# Substitutions in a minibinder against RecX

The target was the regulatory protein RecX from a Chloroflexota bacterium.

Target sequence: MAARRGRRSDPLAIALRYLASRSRSEAQIRQRLTSRGVSAEDVDAALERLRELGYVDDAEFAAAVIRSRTQGRARGLRLVEEELRAKGVSDDVATEALDHWYGDEVNVARPVAERQAARLHGFGFAEFRQRLGSFLVRRGFAHATAESLVTELWETYGVPD

Starting minibinder sequence: MSRREEEELEEIVGEVPFDVFVKILVRKYRNKLYRKIDEWKNSGGDPSEAEELLRELEEILRDFREELLRLIIAYEEEERR

Folding the sequences together gives this model.
Amino acid sequence: MAARRGRRSDPLAIALRYLASRSRSEAQIRQRLTSRGVSAEDVDAALERLRELGYVDDAEFAAAVIRSRTQGRARGLRLVEEELRAKGVSDDVATEALDHWYGDEVNVARPVAERQAARLHGFGFAEFRQRLGSFLVRRGFAHATAESLVTELWETYGVPD
Amino acid sequence: MSRREEEELEEIVGEVPFDVFVKILVRKYRNKLYRKIDEWKNSGGDPSEAEELLRELEEILRDFREELLRLIIAYEEEERR
Repeated sequence: MAARRGRRSDPLAIALRYLASRSRSEAQIRQRLTSRGVSAEDVDAALERLRELGYVDDAEFAAAVIRSRTQGRARGLRLVEEELRAKGVSDDVATEALDHWYGDEVNVARPVAERQAARLHGFGFAEFRQRLGSFLVRRGFAHATAESLVTELWETYGVPD
Repeated sequence: MSRREEEELEEIVGEVPFDVFVKILVRKYRNKLYRKIDEWKNSGGDPSEAEELLRELEEILRDFREELLRLIIAYEEEERR
């Protein structure tokens, strides 16, 4: 009992428990350890060890975030890049991860765009384009992606006969 | 394994449940497998390169097996103490 007051949990064990639920960036591990009172020297040592063991890797973290955010109710890559930076991934790592992503933003956006387009009955093309395009851009999809889907989905969800 | 690495693992296994550590290990190797498959797809997904892909995946799985075995041994040794 008294030993608990004079001894903290091993920084590596703290980090491993934090990693149990999901991948973490180095910045997230640093913040967690710092908030638990771990000295800067011991945080650096723990991060070095985690890198050696392969349990923290910002490139793998970025790839995992990209994979997760491009499924289901997906976000465009602009917002994914902003999320990576907010989570402390360096610009170089984020750019490289996005460059290595094998997917197609149009295909990622299509289900999201279709769901929204189904709500846009009765509009002419100009208003359909404005509403669907703005929606897709606000979700982080590139302008070219939004224009491509507006054109495609107008053929299916556009008014006429 | 060095004496320092062995001492680090002994402390960790006393503080981190086995199933928690296994989850981390599974995630590490799952991500390695995904990375290789994605690389193959990004290069065109050429079936003539599938044998090389499979060899790379087998190496990753062999490494996973070895690391998991070391983890199991470490937790068994902790129980004996």

All structures and effects described here were predicted by a model and have not been verified by measurement.

1. Phe21Leu, Arg27Ser, Arg35Lys and Asp38Asn left the binder's predicted hold on the target far looser than in the starting design, which remained the parent (the best design so far). No reliable pose emerged. Originally, binder Phe21 had rested on target Leu16 and Tyr55, Arg27 had hydrogen-bonded to the backbone of target Leu19 and Ala20, Arg35 had formed a salt bridge with target Glu60, and Asp38 had touched target Tyr102. Any of these could have mattered.

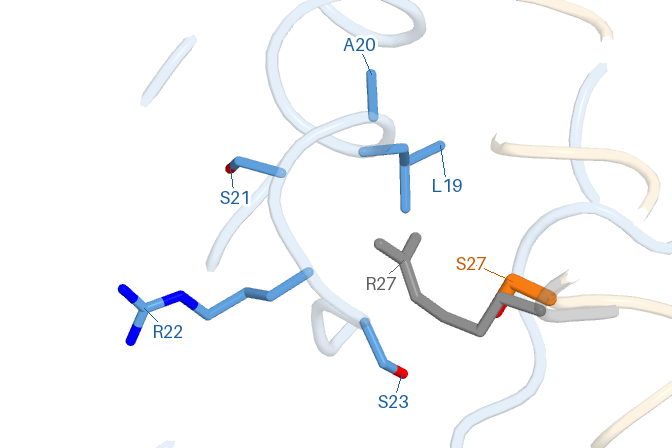
Arg27Ser beside target Leu19, Ala20, Arg22 and Ser23, with the old side chain gray, the new one orange and target residues blue. Only one of the repeated predictions is pictured each time, with dashes for its possible hydrogen bonds; the discussion ignores those that don't recur across predictions.

2. Glu15Leu was evaluated for its effect on binding, and the prediction was strongly favorable. In the binder's loop, the glutamate had touched target Ala13 and made backbone hydrogen bonds involving target Asp10 and Arg17. Leucine instead lay against target Arg7, Asp10 and Leu12, while binder Val20 and Lys23 gained contacts with target Leu16 and Ala20. Replacing a negative charge near target Asp10 with a nonpolar group probably helped. This mutant became the parent.

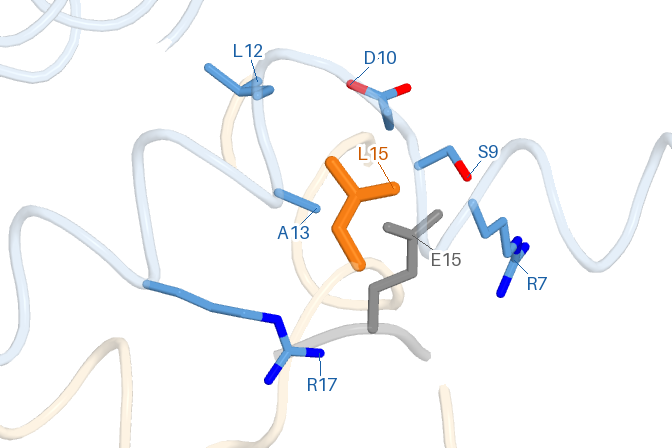
Glu15Leu with target Arg7, Asp10, Leu12, Ala13 and Arg17.

3. The predicted effect of Tyr34Leu on binding was about null. Both side chains, on the binder's second helix, leaned against target Arg67, suggesting that this contact did not require an aromatic ring. The parent was kept.

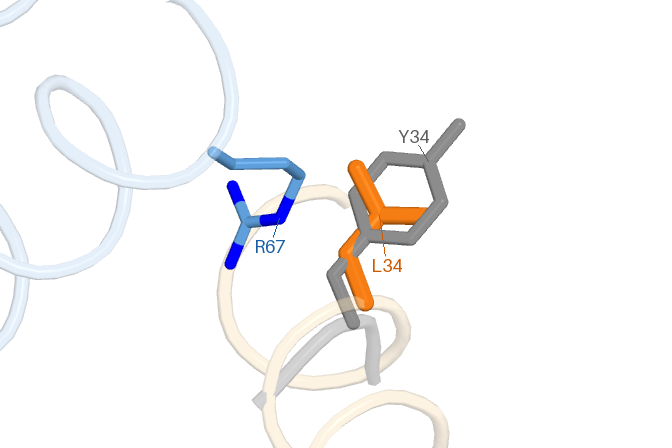
Tyr34Leu beside target Arg67.

4. There was reason to expect that Gly14Glu made binding weaker. The loop glycine had only grazed target Arg7, whereas the mutant made a backbone hydrogen bond to it. Binder Val20 lost its contact with target Leu16, but other contacts were gained, so the interface offered no clear explanation. The substitution was dropped.

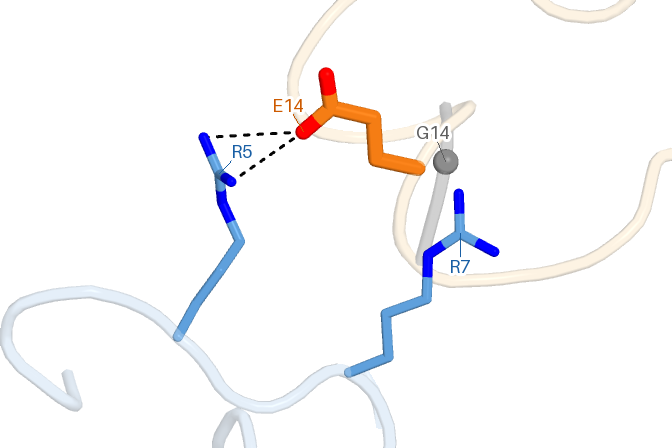
Gly14Glu near target Arg5 and Arg7.

5. The modelled effect of Val16Gly with Arg35Phe was severely detrimental. Binder Val16 had covered target Ala13, Leu16 and Arg17, and glycine kept no stable contact. On the second helix, Phe35 touched target Glu60, Ala63 and Trp101 but could not reproduce the arginine's salt bridge to Glu60. Lost nonpolar packing, lost charge pairing or both were plausible causes, and the parent stood.

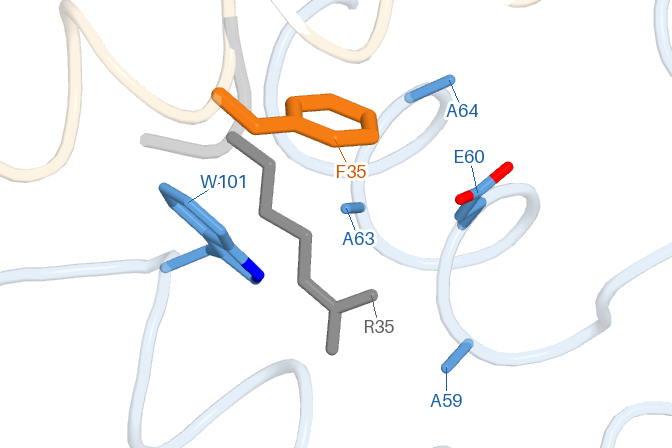
Arg35Phe among target Glu60, Ala63, Ala64 and Trp101.

6. The mutant carrying Glu8Asp, Tyr34Trp, Asn42Ile and Glu67Asp was predicted to bind far less avidly than the parent and was set aside. Binder Asp8 paired with target Arg49, and Trp34 stayed on target Arg67. Binder Ile42 lay against target His100 and Trp101, replacing a hydrogen bond to the His100 backbone, and Asp67 made no lasting contact. Binder Val20 and Phe21 both came off target Leu16, which may have outweighed the gains.

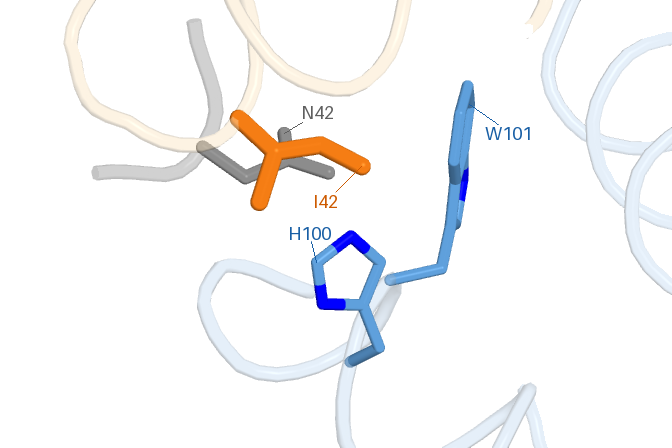
Asn42Ile beside target His100 and Trp101.

7. Glu8Ile with Gly14Ser left the predicted hold tighter, and this mutant became the parent. On the binder's first helix, Glu8 had sat close to the like charge of target Glu52, whereas isoleucine nestled against Glu52 and Leu53. Binder Ser14 made a backbone hydrogen bond to target Arg7, as Glu14 had in mutant 4. Relief of repulsion and added packing at position 8 therefore seemed the likelier explanation, although neither substitution was tested alone.

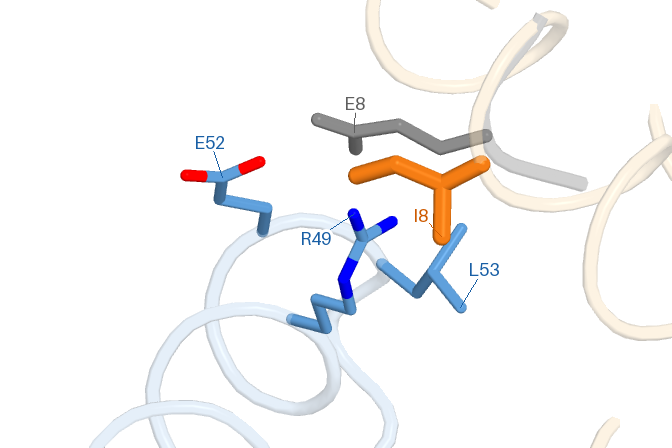
Glu8Ile with target Arg49, Glu52 and Leu53.

8. Arg4His, Glu11Trp, Leu15Asp and Ile24Val were evaluated together, and the computed call was strongly unfavorable. The first two removed salt bridges to target Glu52 and Arg49, respectively, although Trp11 reached target Arg7 and Asp10. Binder Val24 kept the isoleucine's partners and added target Ala20. Binder Asp15 gave up the leucine's packing against target Asp10 and Leu12 and returned an acid to the loop, which plausibly undid the gain of mutant 2. None was retained.

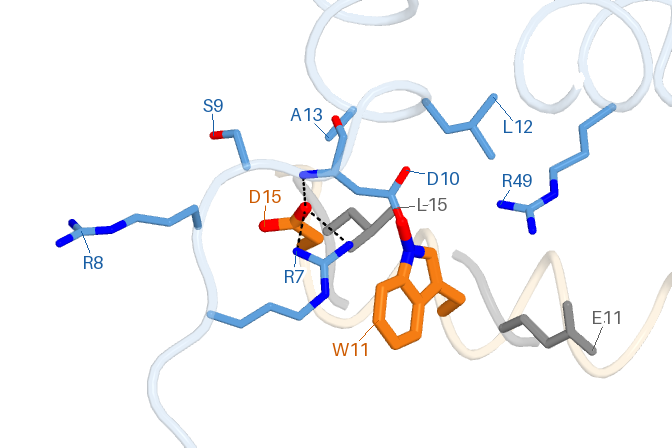
Leu15Asp and Glu11Trp with target Arg7, Asp10, Leu12, Ala13 and Arg49.

9. The predicted effect of Met1Glu with Ile12Val was unfavorable, so the parent stayed. Binder Met1 had brushed target Leu53, and glutamate found no steady partner. Binder Ile12 had lightly touched target Leu12, Leu16 and Leu53, while the shorter valine settled on Leu12 alone. Reduced coverage of these leucines was a possible cause, but the original contacts were too faint to explain much.

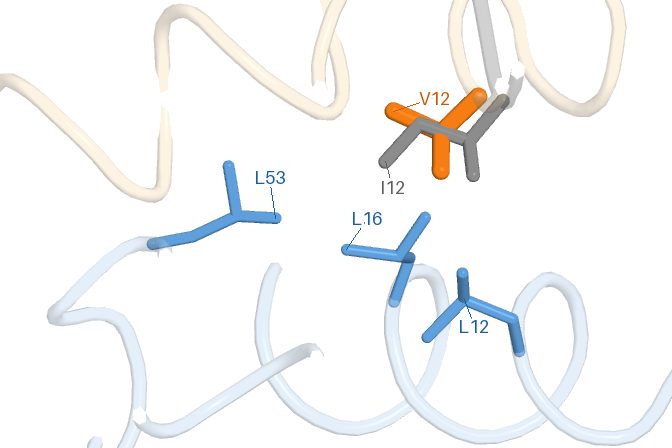
Ile12Val near target Leu12, Leu16 and Leu53.

10. Leu25Ile, Tyr34Leu, Asp38Met and Asn42Val, all on the second helix, were expected to make binding stronger, and all were carried forward. Binder Ile25 and Leu34 kept their predecessors' contacts with target Tyr55 and Arg67, respectively. Binder Met38 exchanged a salt bridge with target Arg67 for packing against Arg67 and Trp101, while Val42 lost the hydrogen bond to the target His100 backbone. Binder Arg35 and Glu39 also closed onto target Trp101, and Glu67 hydrogen-bonded to target Tyr55. Better burial of the tryptophan may have driven the gain, though no single substitution could be credited.

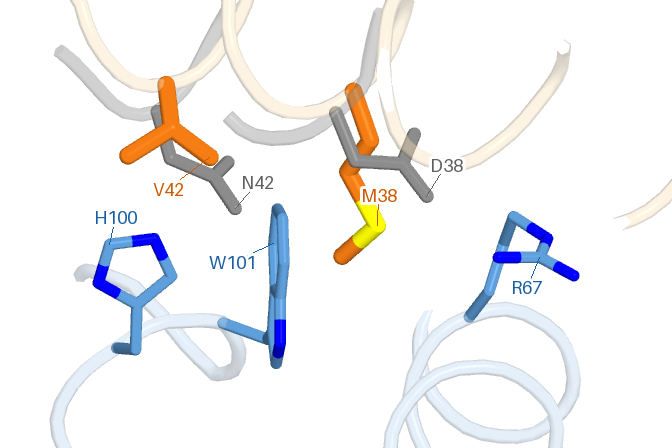
Asp38Met and Asn42Val with target Arg67, His100 and Trp101.

11. The modelled effect of Glu5Gln with Lys32Ala was severely detrimental, and both were discarded. The mutant could not be placed on the target with confidence. Binder Glu5 had only skimmed target Glu52 and Leu53, and Lys32 had been at the fringe of target Glu60, so the contacts did not account for a change this large.

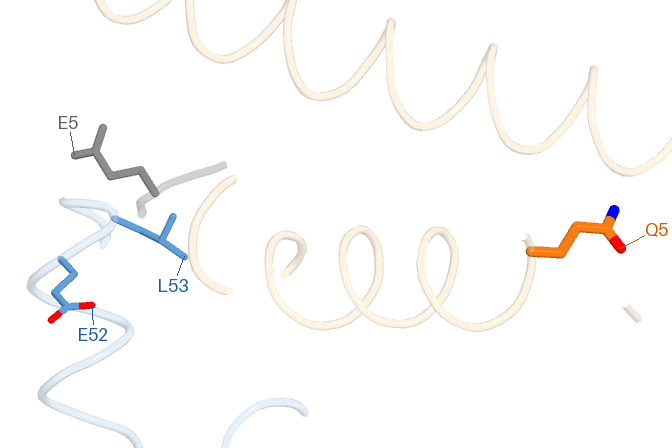
Glu5Gln near target Glu52 and Leu53, with the mutant laid onto the parent's pose.

12. The mutant with Val16Ala, Lys23Leu, Arg27Glu and Leu34Met was predicted to bind far less avidly, and the parent remained. No dependable pose was found. In the parent, binder Val16 had covered target Ala13, Leu16 and Arg17, Lys23 had touched target Ala20, and Leu34 had touched target Arg67. The charge reversal at position 27 was a leading suspect, since glutamate cannot donate the hydrogen bonds that arginine had made to the backbone of target Leu19 and Ala20.

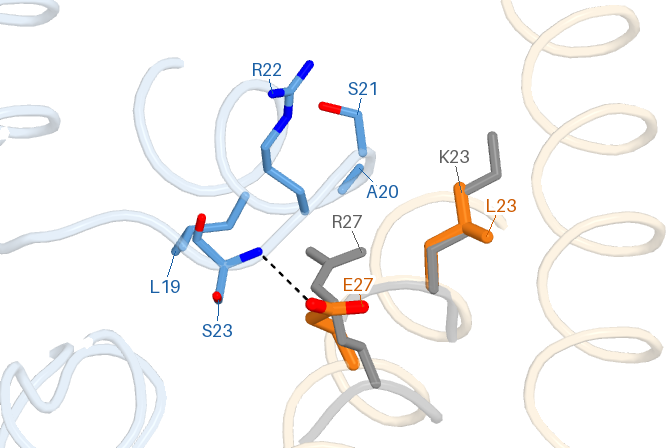
Arg27Glu and Lys23Leu with target Leu19, Ala20, Arg22 and Ser23.

13. Ile24Phe left the predicted hold looser and was not kept. Like isoleucine, the ring lay on target Leu16, Leu19 and Tyr55, and it also reached Ala20. However, binder Leu15 came off target Leu12 and Ala13, and Val20 came off target Leu16. The extra bulk in the middle of the interface probably displaced these neighbors.

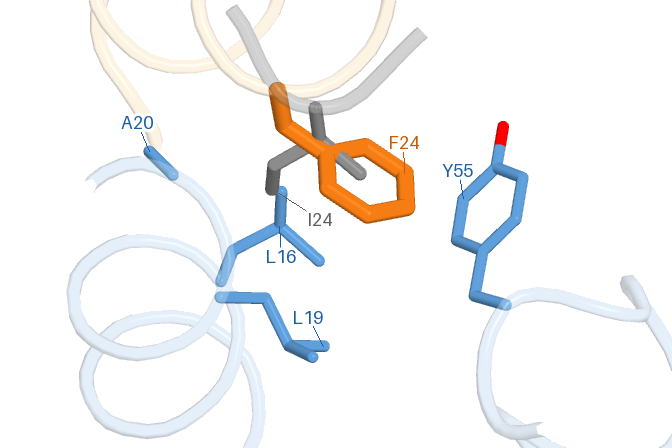
Ile24Phe among target Leu16, Leu19, Ala20 and Tyr55.

14. Leu9Ala, Glu11Gln, Val20Ile and Asn31Asp were evaluated as a set, and the prediction was unfavorable. Binder Ala9 lost light contacts with target Leu53 and Tyr55, and Gln11 lost the salt bridge to target Arg49. Binder Ile20 added target Ala20 to its contact with Leu16. Binder Asp31 traded hydrogen bonds with target Ser23 and Arg67 for a salt bridge to Arg67. With binder Arg4 also parting from target Glu52, a loosened first helix may have been responsible. The parent was unchanged.

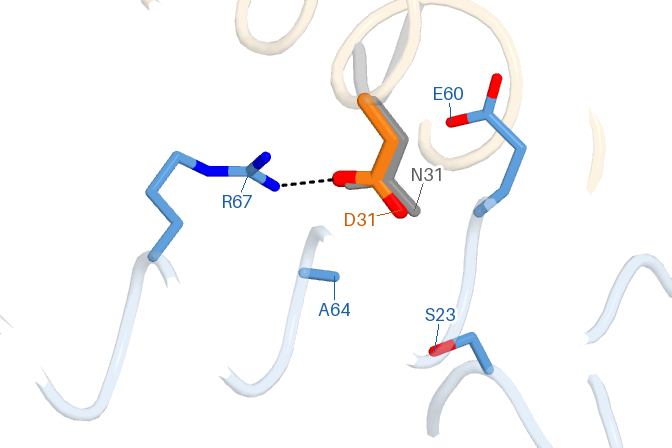
Asn31Asp with target Ser23, Glu60, Ala64 and Arg67.

15. The predicted effect of Ile12Ala, Lys23Phe, Arg27Gln and Asn31Arg was strongly unfavorable, and the parent was retained. The model gave no trustworthy pose. Binder Ile12 had lightly touched the target's leucines, Lys23 had met target Ala20, and Asn31 had hydrogen-bonded to target Ser23 and Arg67. As in mutants 1 and 12, losing binder Arg27 and its backbone hydrogen bonds coincided with losing the pose, although the accompanying substitutions could also have contributed.

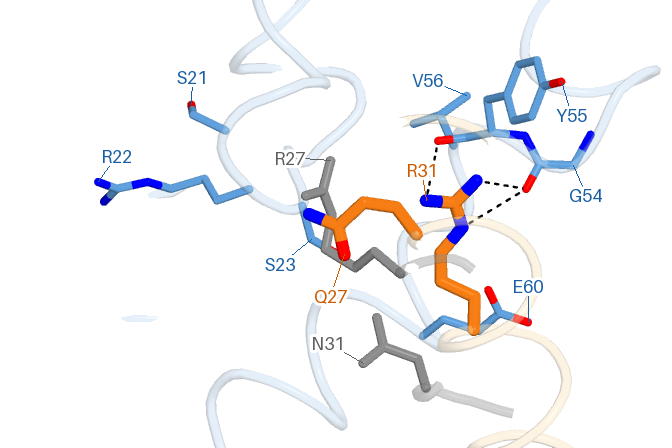
Arg27Gln and Asn31Arg with target Arg22, Ser23, Tyr55 and Glu60.

The best design was mutant 10, which carried Glu8Ile, Gly14Ser, Glu15Leu, Leu25Ile, Tyr34Leu, Asp38Met and Asn42Val. It had a confidently modelled interface and was predicted to bind far better than the starting design.

Final sequence: MSRREEEILEEIVSLVPFDVFVKIIVRKYRNKLLRKIMEWKVSGGDPSEAEELLRELEEILRDFREELLRLIIAYEEEERR

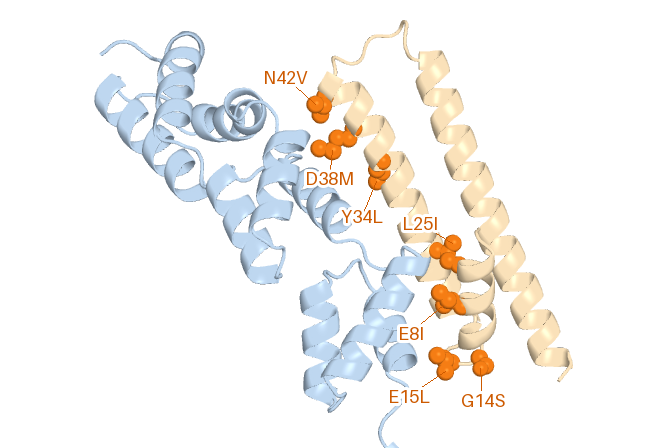
The final complex, with the target pale blue, the binder pale orange and side chains that differ from the start as orange spheres.

The predictions favored nonpolar cover for the target surface formed by Leu12, Ala13, Leu16, Leu19 and Tyr55, supplied by binder Leu15, Val16, Val20, Phe21, Ile24 and Ile25. The clearest single-substitution evidence was for leucine over glutamate at position 15 and isoleucine over phenylalanine at 24. On the flanks, the better designs placed binder Ile8 against target Glu52 and Leu53, and Met38 against target Arg67 and Trp101. Position 34 accepted either tyrosine or leucine.

Around this core, the favored design kept binder Arg27 and Lys28 hydrogen-bonded to the target backbone, and Asn31 to target Ser23 and Arg67. Binder Arg4, Glu11 and Arg35 paired with target Glu52, Arg49 and Glu60, respectively.

The predictions argued against acids at binder positions 14 and 15 and an aromatic ring at 24. They also discouraged shrinking Ile12 or Val16, replacing Arg27, removing those salt bridges, and changing Glu5 and Lys32 together, although this evidence came only from combined substitutions.